A surface of strands and loops poses a mixed chemical problem for a small helical binder: nonpolar side chains need covering, while the charges and backbone groups among them need partners to replace the water they lose. The site considered here lies on methionine–tRNA ligase from candidate phyla bacteria, and the binder is a 77-residue miniprotein. All structures and outcomes are computed, with each effect inferred by comparing predicted interfaces, and none is measured.

Target sequence: MEFKPEITLKDFEKLDIRVATVLEASVVEGSDKLIRLVFDLGNGVKRQILTGMAKWYSPLDCIGKQTLILANLAPRKMMGLFSEGMLLSVGSDNNSKPILILLEDKVENGEEVH

Starting binder: RPASPEQNAAEWAKINGPDGERQAALKDRFFDIQERAEAAKGNLSPELRAEIRELARQFGEIPGQPQFIRELEKLLQ

Initially, the binder's N-terminal loop lies along target Met79, Gly80 and Leu81. Its helix 1 reaches target Arg36 and Lys46, while helices 2 and 4 meet the target stretch from Ala74 to Glu84. Each candidate is made from, and compared with, the working design, the best obtained up to that point.

Relative to the starting design, Asn16Ser + Phe31Ile seems to disfavor complex formation strongly. Binder Asn16, in helix 1, only grazes target Lys46, whereas Phe31, in helix 2, rests against target Pro75, Arg76, Lys77 and Phe82. The candidate has no reliable pose. Losing the ring is a plausible cause, but the two mutations are not separated.

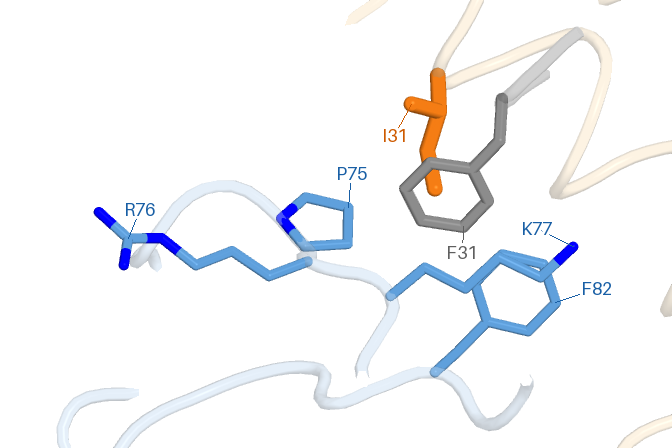
Phe31Ile beside target Pro75, Arg76, Lys77 and Phe82, with the old side chain gray, the new one orange and target residues blue. The close-ups each come from a single predicted structure, whose polar contacts are dashed; the text goes by what most predictions agree on, which may be fewer bonds.

For Phe31Met + Phe68Tyr, the predicted result is a loss in binding. Both original rings touch target Pro75, binder Phe68 doing so from helix 4. Methionine is nonpolar but lacks a rigid, flat face, and tyrosine adds a hydroxyl. No dependable complex emerges to show which matters.

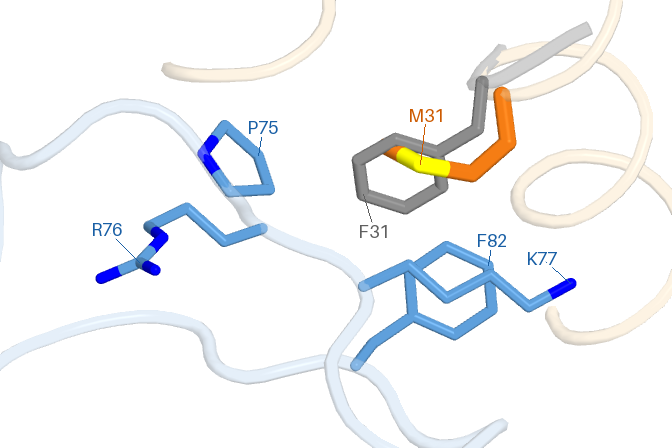
Phe31Met with target Pro75, Arg76, Lys77 and Phe82.

Bearing Asn16Gln, the binder is expected to bind less strongly. The amide is kept and extended by one methylene, yet the pose becomes uncertain. The original glancing contact with target Lys46 does not explain this sensitivity.

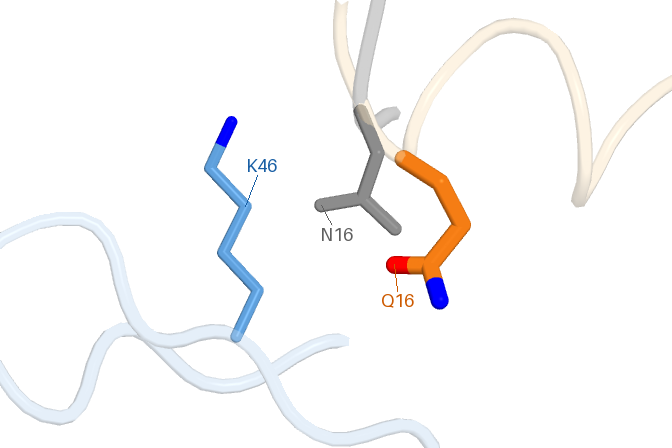
Asn16Gln near target Lys46, with the variant laid onto the earlier design's pose.

With Phe68Tyr alone, predicted binding improves greatly. The ring stays on target Pro75 and now also meets target Glu84, whose carboxylate is a natural acceptor for the new hydroxyl's hydrogen bond. Binder Trp12 also gains contact with target Phe82. Adding a polar bond without giving up packing probably explains the gain, and the earlier paired loss now points to Phe31Met. This candidate becomes the working design.

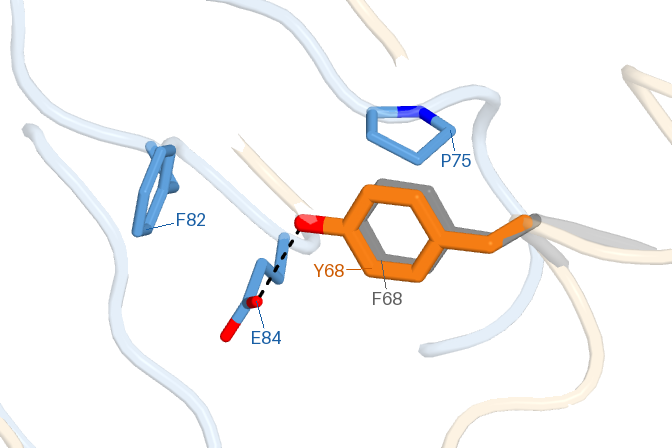
Phe68Tyr with target Pro75, Phe82 and Glu84.

Relative to the new working design, Asn16Gln + Gly64Ser appears to disfavor complex formation sharply. Gln16 merely brushes target Gly44 and Lys46. In the binder loop before helix 4, the backbone hydrogen bond from Gly64 to target Arg47 gives way to Ser64 packing on target Val45. Binder Ala3 also leaves target Met79 for Glu29. Glycine may permit a backbone shape that serine resists, but Asn16Gln is already unfavorable by itself.

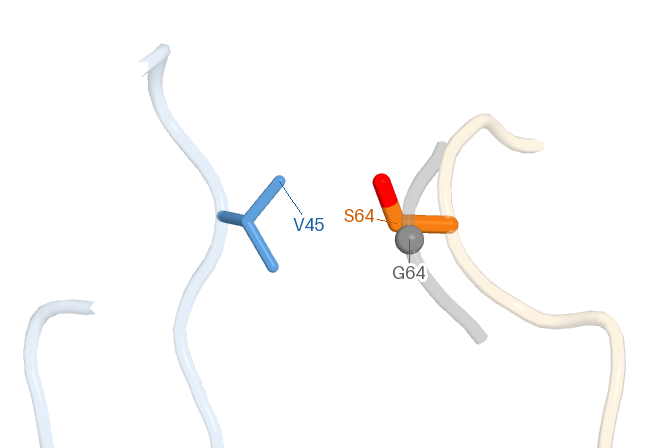
Gly64Ser beside target Val45.

For Phe31Gln, the computed result is a large loss in binding. Of the ring's partners on the target, glutamine retains only Lys77, and the binder's N-terminal loop slips from its place. A flexible polar amide seems a poor substitute for a ring spanning proline, phenylalanine and the nonpolar stems of basic side chains.

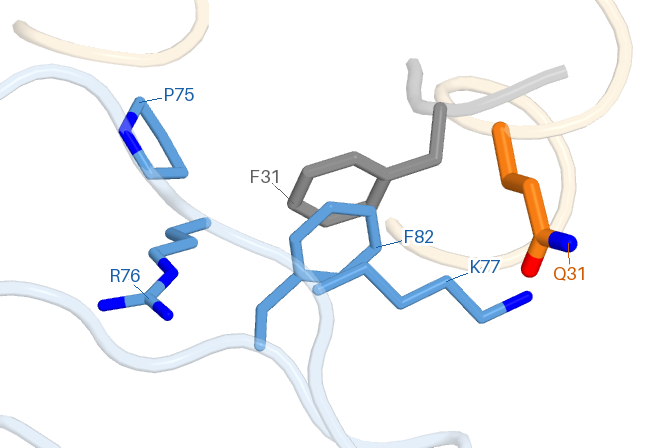
Phe31Gln with target Pro75, Arg76, Lys77 and Phe82.

Carrying Glu11Tyr, the binder is predicted to bind much less strongly. In helix 1, Glu11 forms a salt bridge with target Arg36 but lies near the like charge of target Glu24. Tyrosine packs on both and hydrogen-bonds to Glu24, while binder Ala3 shifts from target Met79 to Val27. Relieving the repulsion apparently does not repay the lost ion pair and rearranged loop.

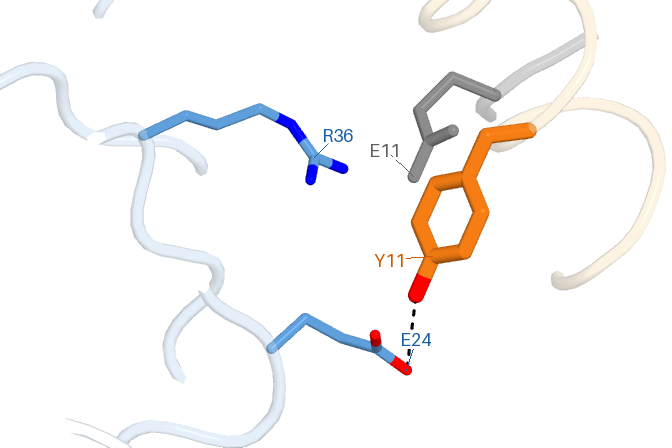
Glu11Tyr with target Glu24 and Arg36.

With Asp28His + Phe31Val, modelled binding weakens greatly. Binder Asp28, a helical turn from Phe31, pairs with target Lys77 and touches target Phe82. The mutations remove both a negative charge and a ring from this patch, leaving no trustworthy pose and no way to apportion the loss.

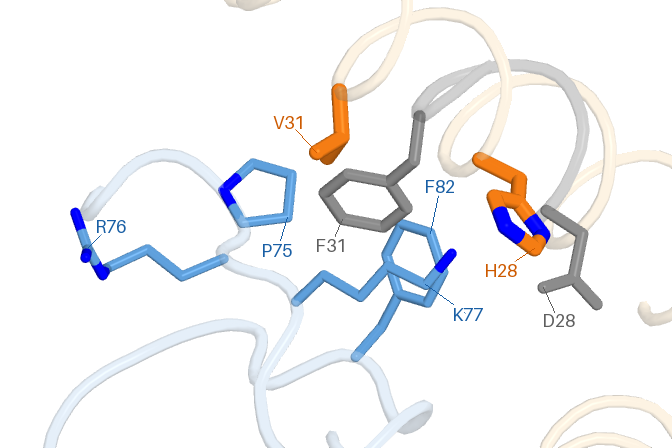
Asp28His + Phe31Val with target Pro75, Arg76, Lys77 and Phe82.

Against the working design, Tyr68Val seems to disfavor complex formation strongly. No convincing pose is found. Valine has neither the ring that covers target Pro75 nor the hydroxyl that reaches target Glu84, so nonpolar character alone appears insufficient here.

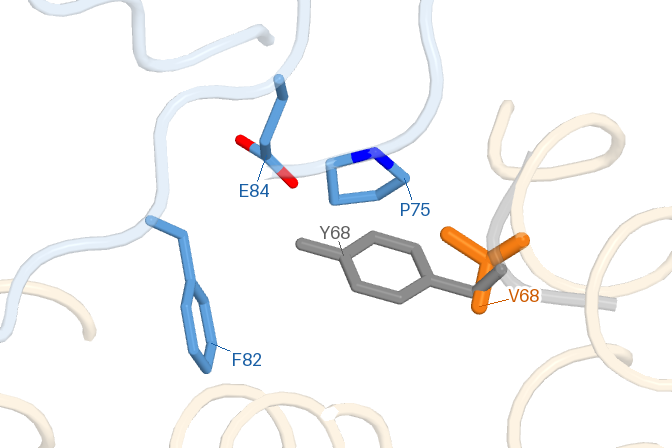
Tyr68Val with target Pro75, Phe82 and Glu84.

Ala3Trp gives a large predicted loss in binding. Binder Ala3 fits against target Gly80 and Leu81, making a backbone hydrogen bond with Met79. Tryptophan instead lies on target Ser26, Arg36 and Leu81, its backbone bonded to Val27 and Glu29. Meanwhile binder Asn8 loses its hold on target Gly80 and Phe82. The indole presumably cannot fit the original arrangement, and its new contacts do not compensate.

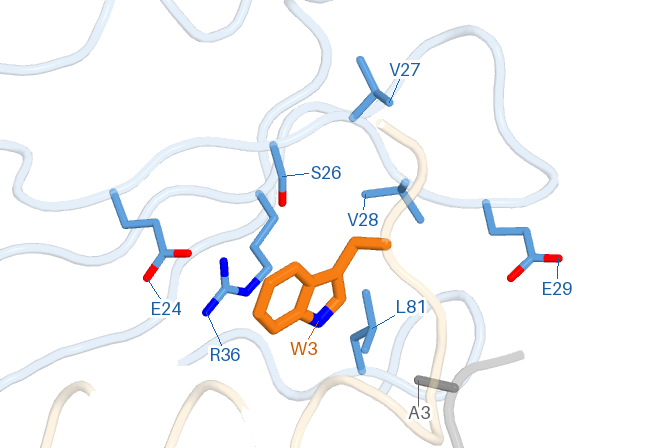
Ala3Trp among target Ser26, Val27, Glu29, Arg36 and Leu81, with the old binder laid onto the new pose.

Bearing Phe31Val alone, the binder is expected to bind far less strongly. Again the pose is unresolved, so the ring's removal is damaging even with binder Asp28 intact. Valine is probably too short to span target Pro75 and Phe82, and its β-branching suits a helix poorly.

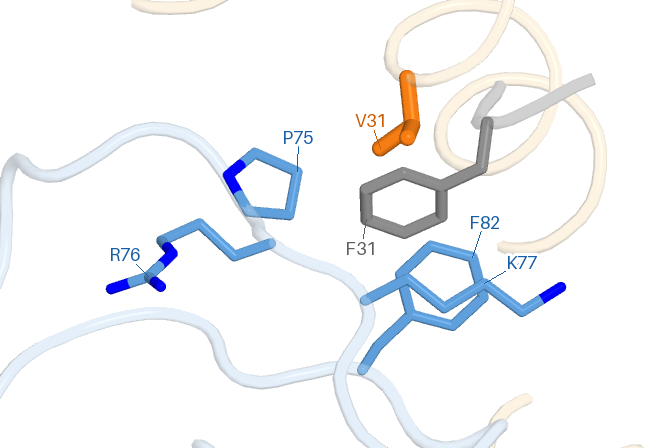
Phe31Val with target Pro75, Arg76, Lys77 and Phe82.

With Ile15Thr + Glu71Ile, predicted binding falls steeply. Binder Ile15, in helix 1, packs on target Val38 and Lys46 and hydrogen-bonds to the latter through its backbone; the smaller, more polar threonine makes no lasting contact. In helix 4, Ile71 touches target Ala74 just as glutamate does. The N-terminal loop shifts too. These contacts implicate position 15, without isolating it.

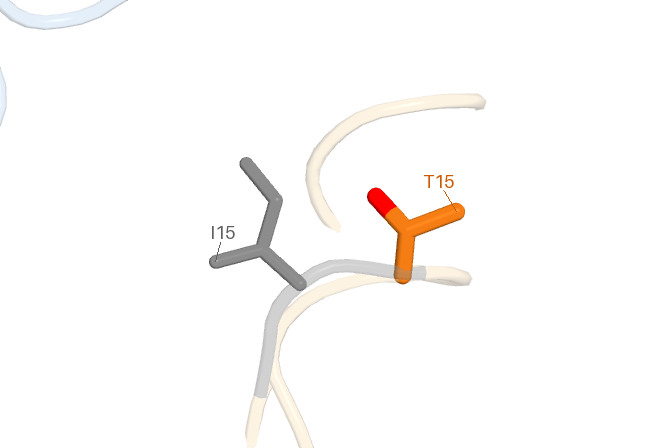
Ile15Thr, with the old binder laid onto the new pose and no target residue close enough to draw.

Compared with the working design, Asn8Ala + Phe30Tyr seems to disfavor complex formation. Binder Asn8, in helix 1, hydrogen-bonds to the backbone of target Gly80 and touches Phe82; alanine lacks the amide and meets target Arg36 instead. In helix 2, Tyr30 packs on target Pro75, which Phe30 only skims, but binder Ala3 leaves target Met79. The amide may help position the N-terminal loop, although neither mutation is tested alone.

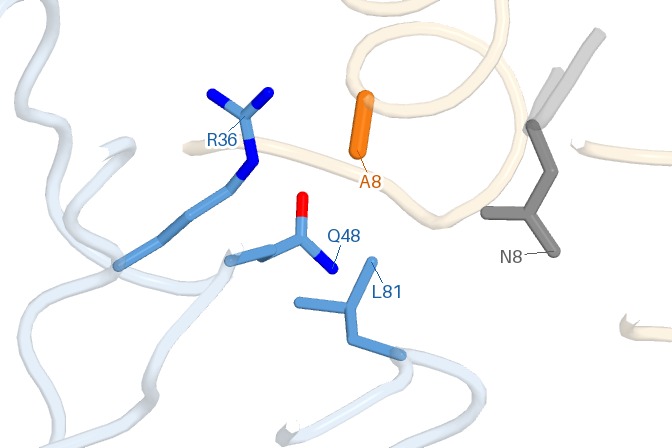
Asn8Ala with target Arg36, Gln48 and Leu81, the old binder laid onto the new pose.

For Ala25Arg + Ile69Leu, the computed result is a gain in binding. Neither position, in binder helices 2 and 4 respectively, touches the target consistently before or after, and binder Ile15 even loses its backbone bond to target Lys46. The contacts do not explain the gain; an effect on the binder's own fold is possible. Both mutations enter the working design.

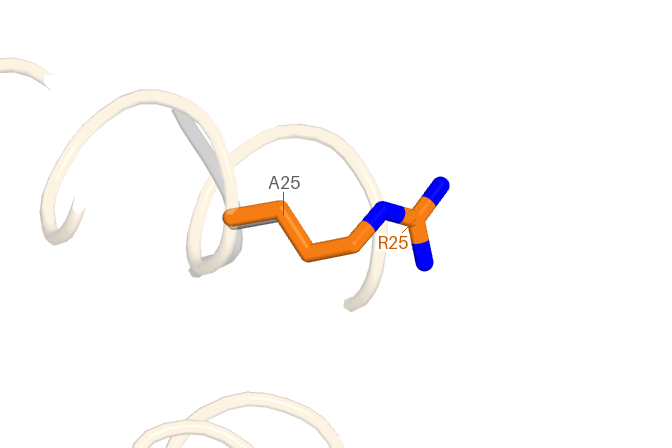
Ala25Arg, with no target residue close enough to draw.

Bearing Pro63Lys, the binder is predicted to bind more strongly. Proline, in the loop before helix 4, has no persistent target contact. Lysine hydrogen-bonds to the backbone of target Asn43 and packs on target Val45, as suits a long nonpolar stem with a donor at its tip. Binder Trp12 also gains target Val38 and Lys46, while Ile15 leaves Val38. The added reach probably helps, and the mutation is kept.

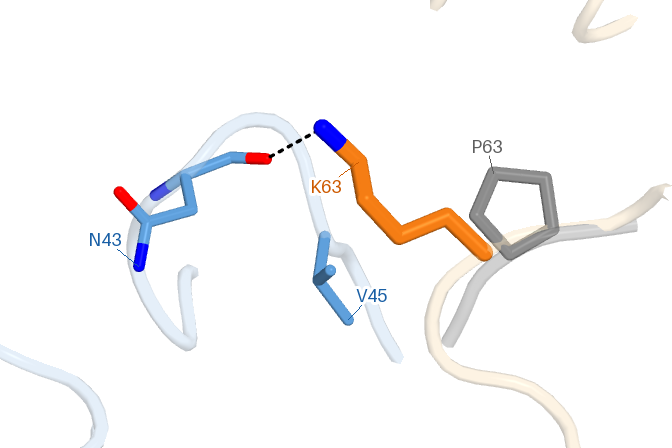
Pro63Lys with target Asn43 and Val45.

With Glu11Tyr in this updated working design, modelled binding weakens greatly. Tyrosine now packs on target Arg36 and Leu81, and binder Trp12 moves from target Val38 and Lys46 toward Phe82 and Glu84. The two Tyr11 candidates make different contacts but both forfeit the salt bridge to target Arg36, which strengthens the inference that this charge pair matters.

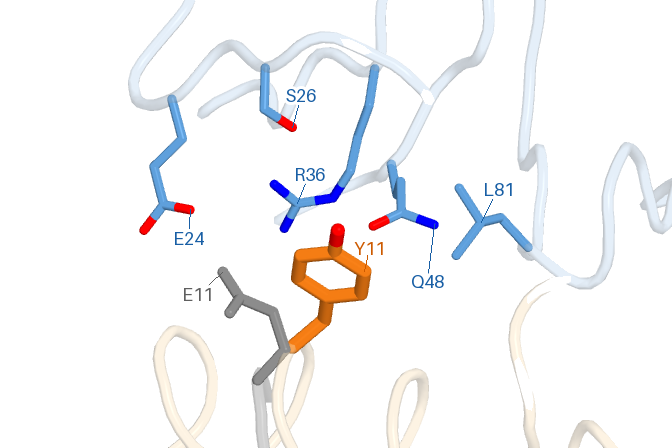
Glu11Tyr with target Glu24, Ser26, Arg36, Gln48 and Leu81.

Relative to the working design, Ile15Gln seems to disfavor complex formation strongly. Binder Ile15 now packs on target Glu24 and Lys46, whereas glutamine scarcely reaches target Arg36, and the N-terminal loop loses target Met79. As with threonine, a polar replacement gives up the packing, suggesting that this position needs nonpolar bulk despite its charged neighbors.

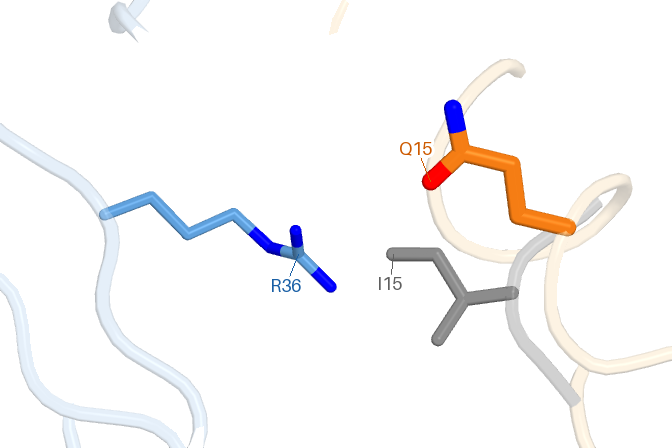
Ile15Gln near target Arg36, with the old binder laid onto the new pose.

The best design overall carries Ala25Arg + Pro63Lys + Phe68Tyr + Ile69Leu. Its predicted binding is far better than that of the start, and its interface is modelled with confidence.

Final binder: RPASPEQNAAEWAKINGPDGERQARLKDRFFDIQERAEAAKGNLSPELRAEIRELARQFGEIKGQPQYLRELEKLLQ

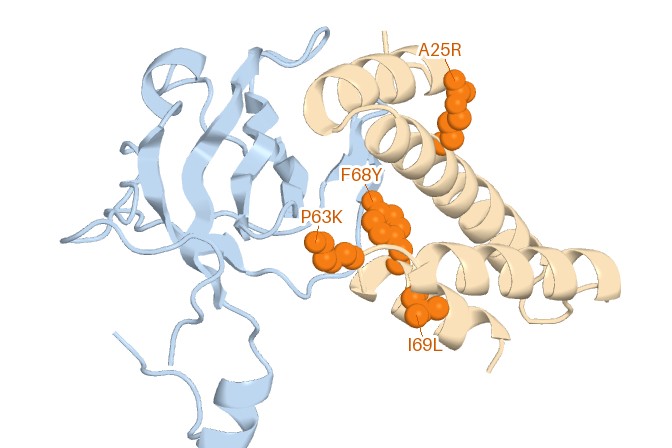
The final complex, with the target pale blue, the binder pale orange and side chains that differ from the start shown as orange spheres.

The predictions favor two binder rings around target Pro75: phenylalanine at 31, extending to target Phe82, and tyrosine at 68, donating a hydrogen bond to target Glu84. They also favor a carboxylate at binder position 11 facing target Arg36, a nonpolar isoleucine at 15 against target Lys46, and lysine at 63 reaching target Asn43 and Val45. A small residue at binder position 3 suits the backbone pairing with target Met79, and asparagine is preferred to glutamine at 16, where it hydrogen-bonds to target Lys46 in the final complex. The case for binder Asn8, Asp28 and Gly64, and for Arg25 and Leu69 outside the interface, rests only on paired mutations.

The predictions argue against nonaromatic replacements for either ring, polar residues at 15, bulk at 3, and trading the salt bridge at 11 for aromatic packing. New contacts offer little when they displace existing ones, and many unfavorable candidates share one warning sign: the binder's N-terminal loop leaves target Met79 and Gly80.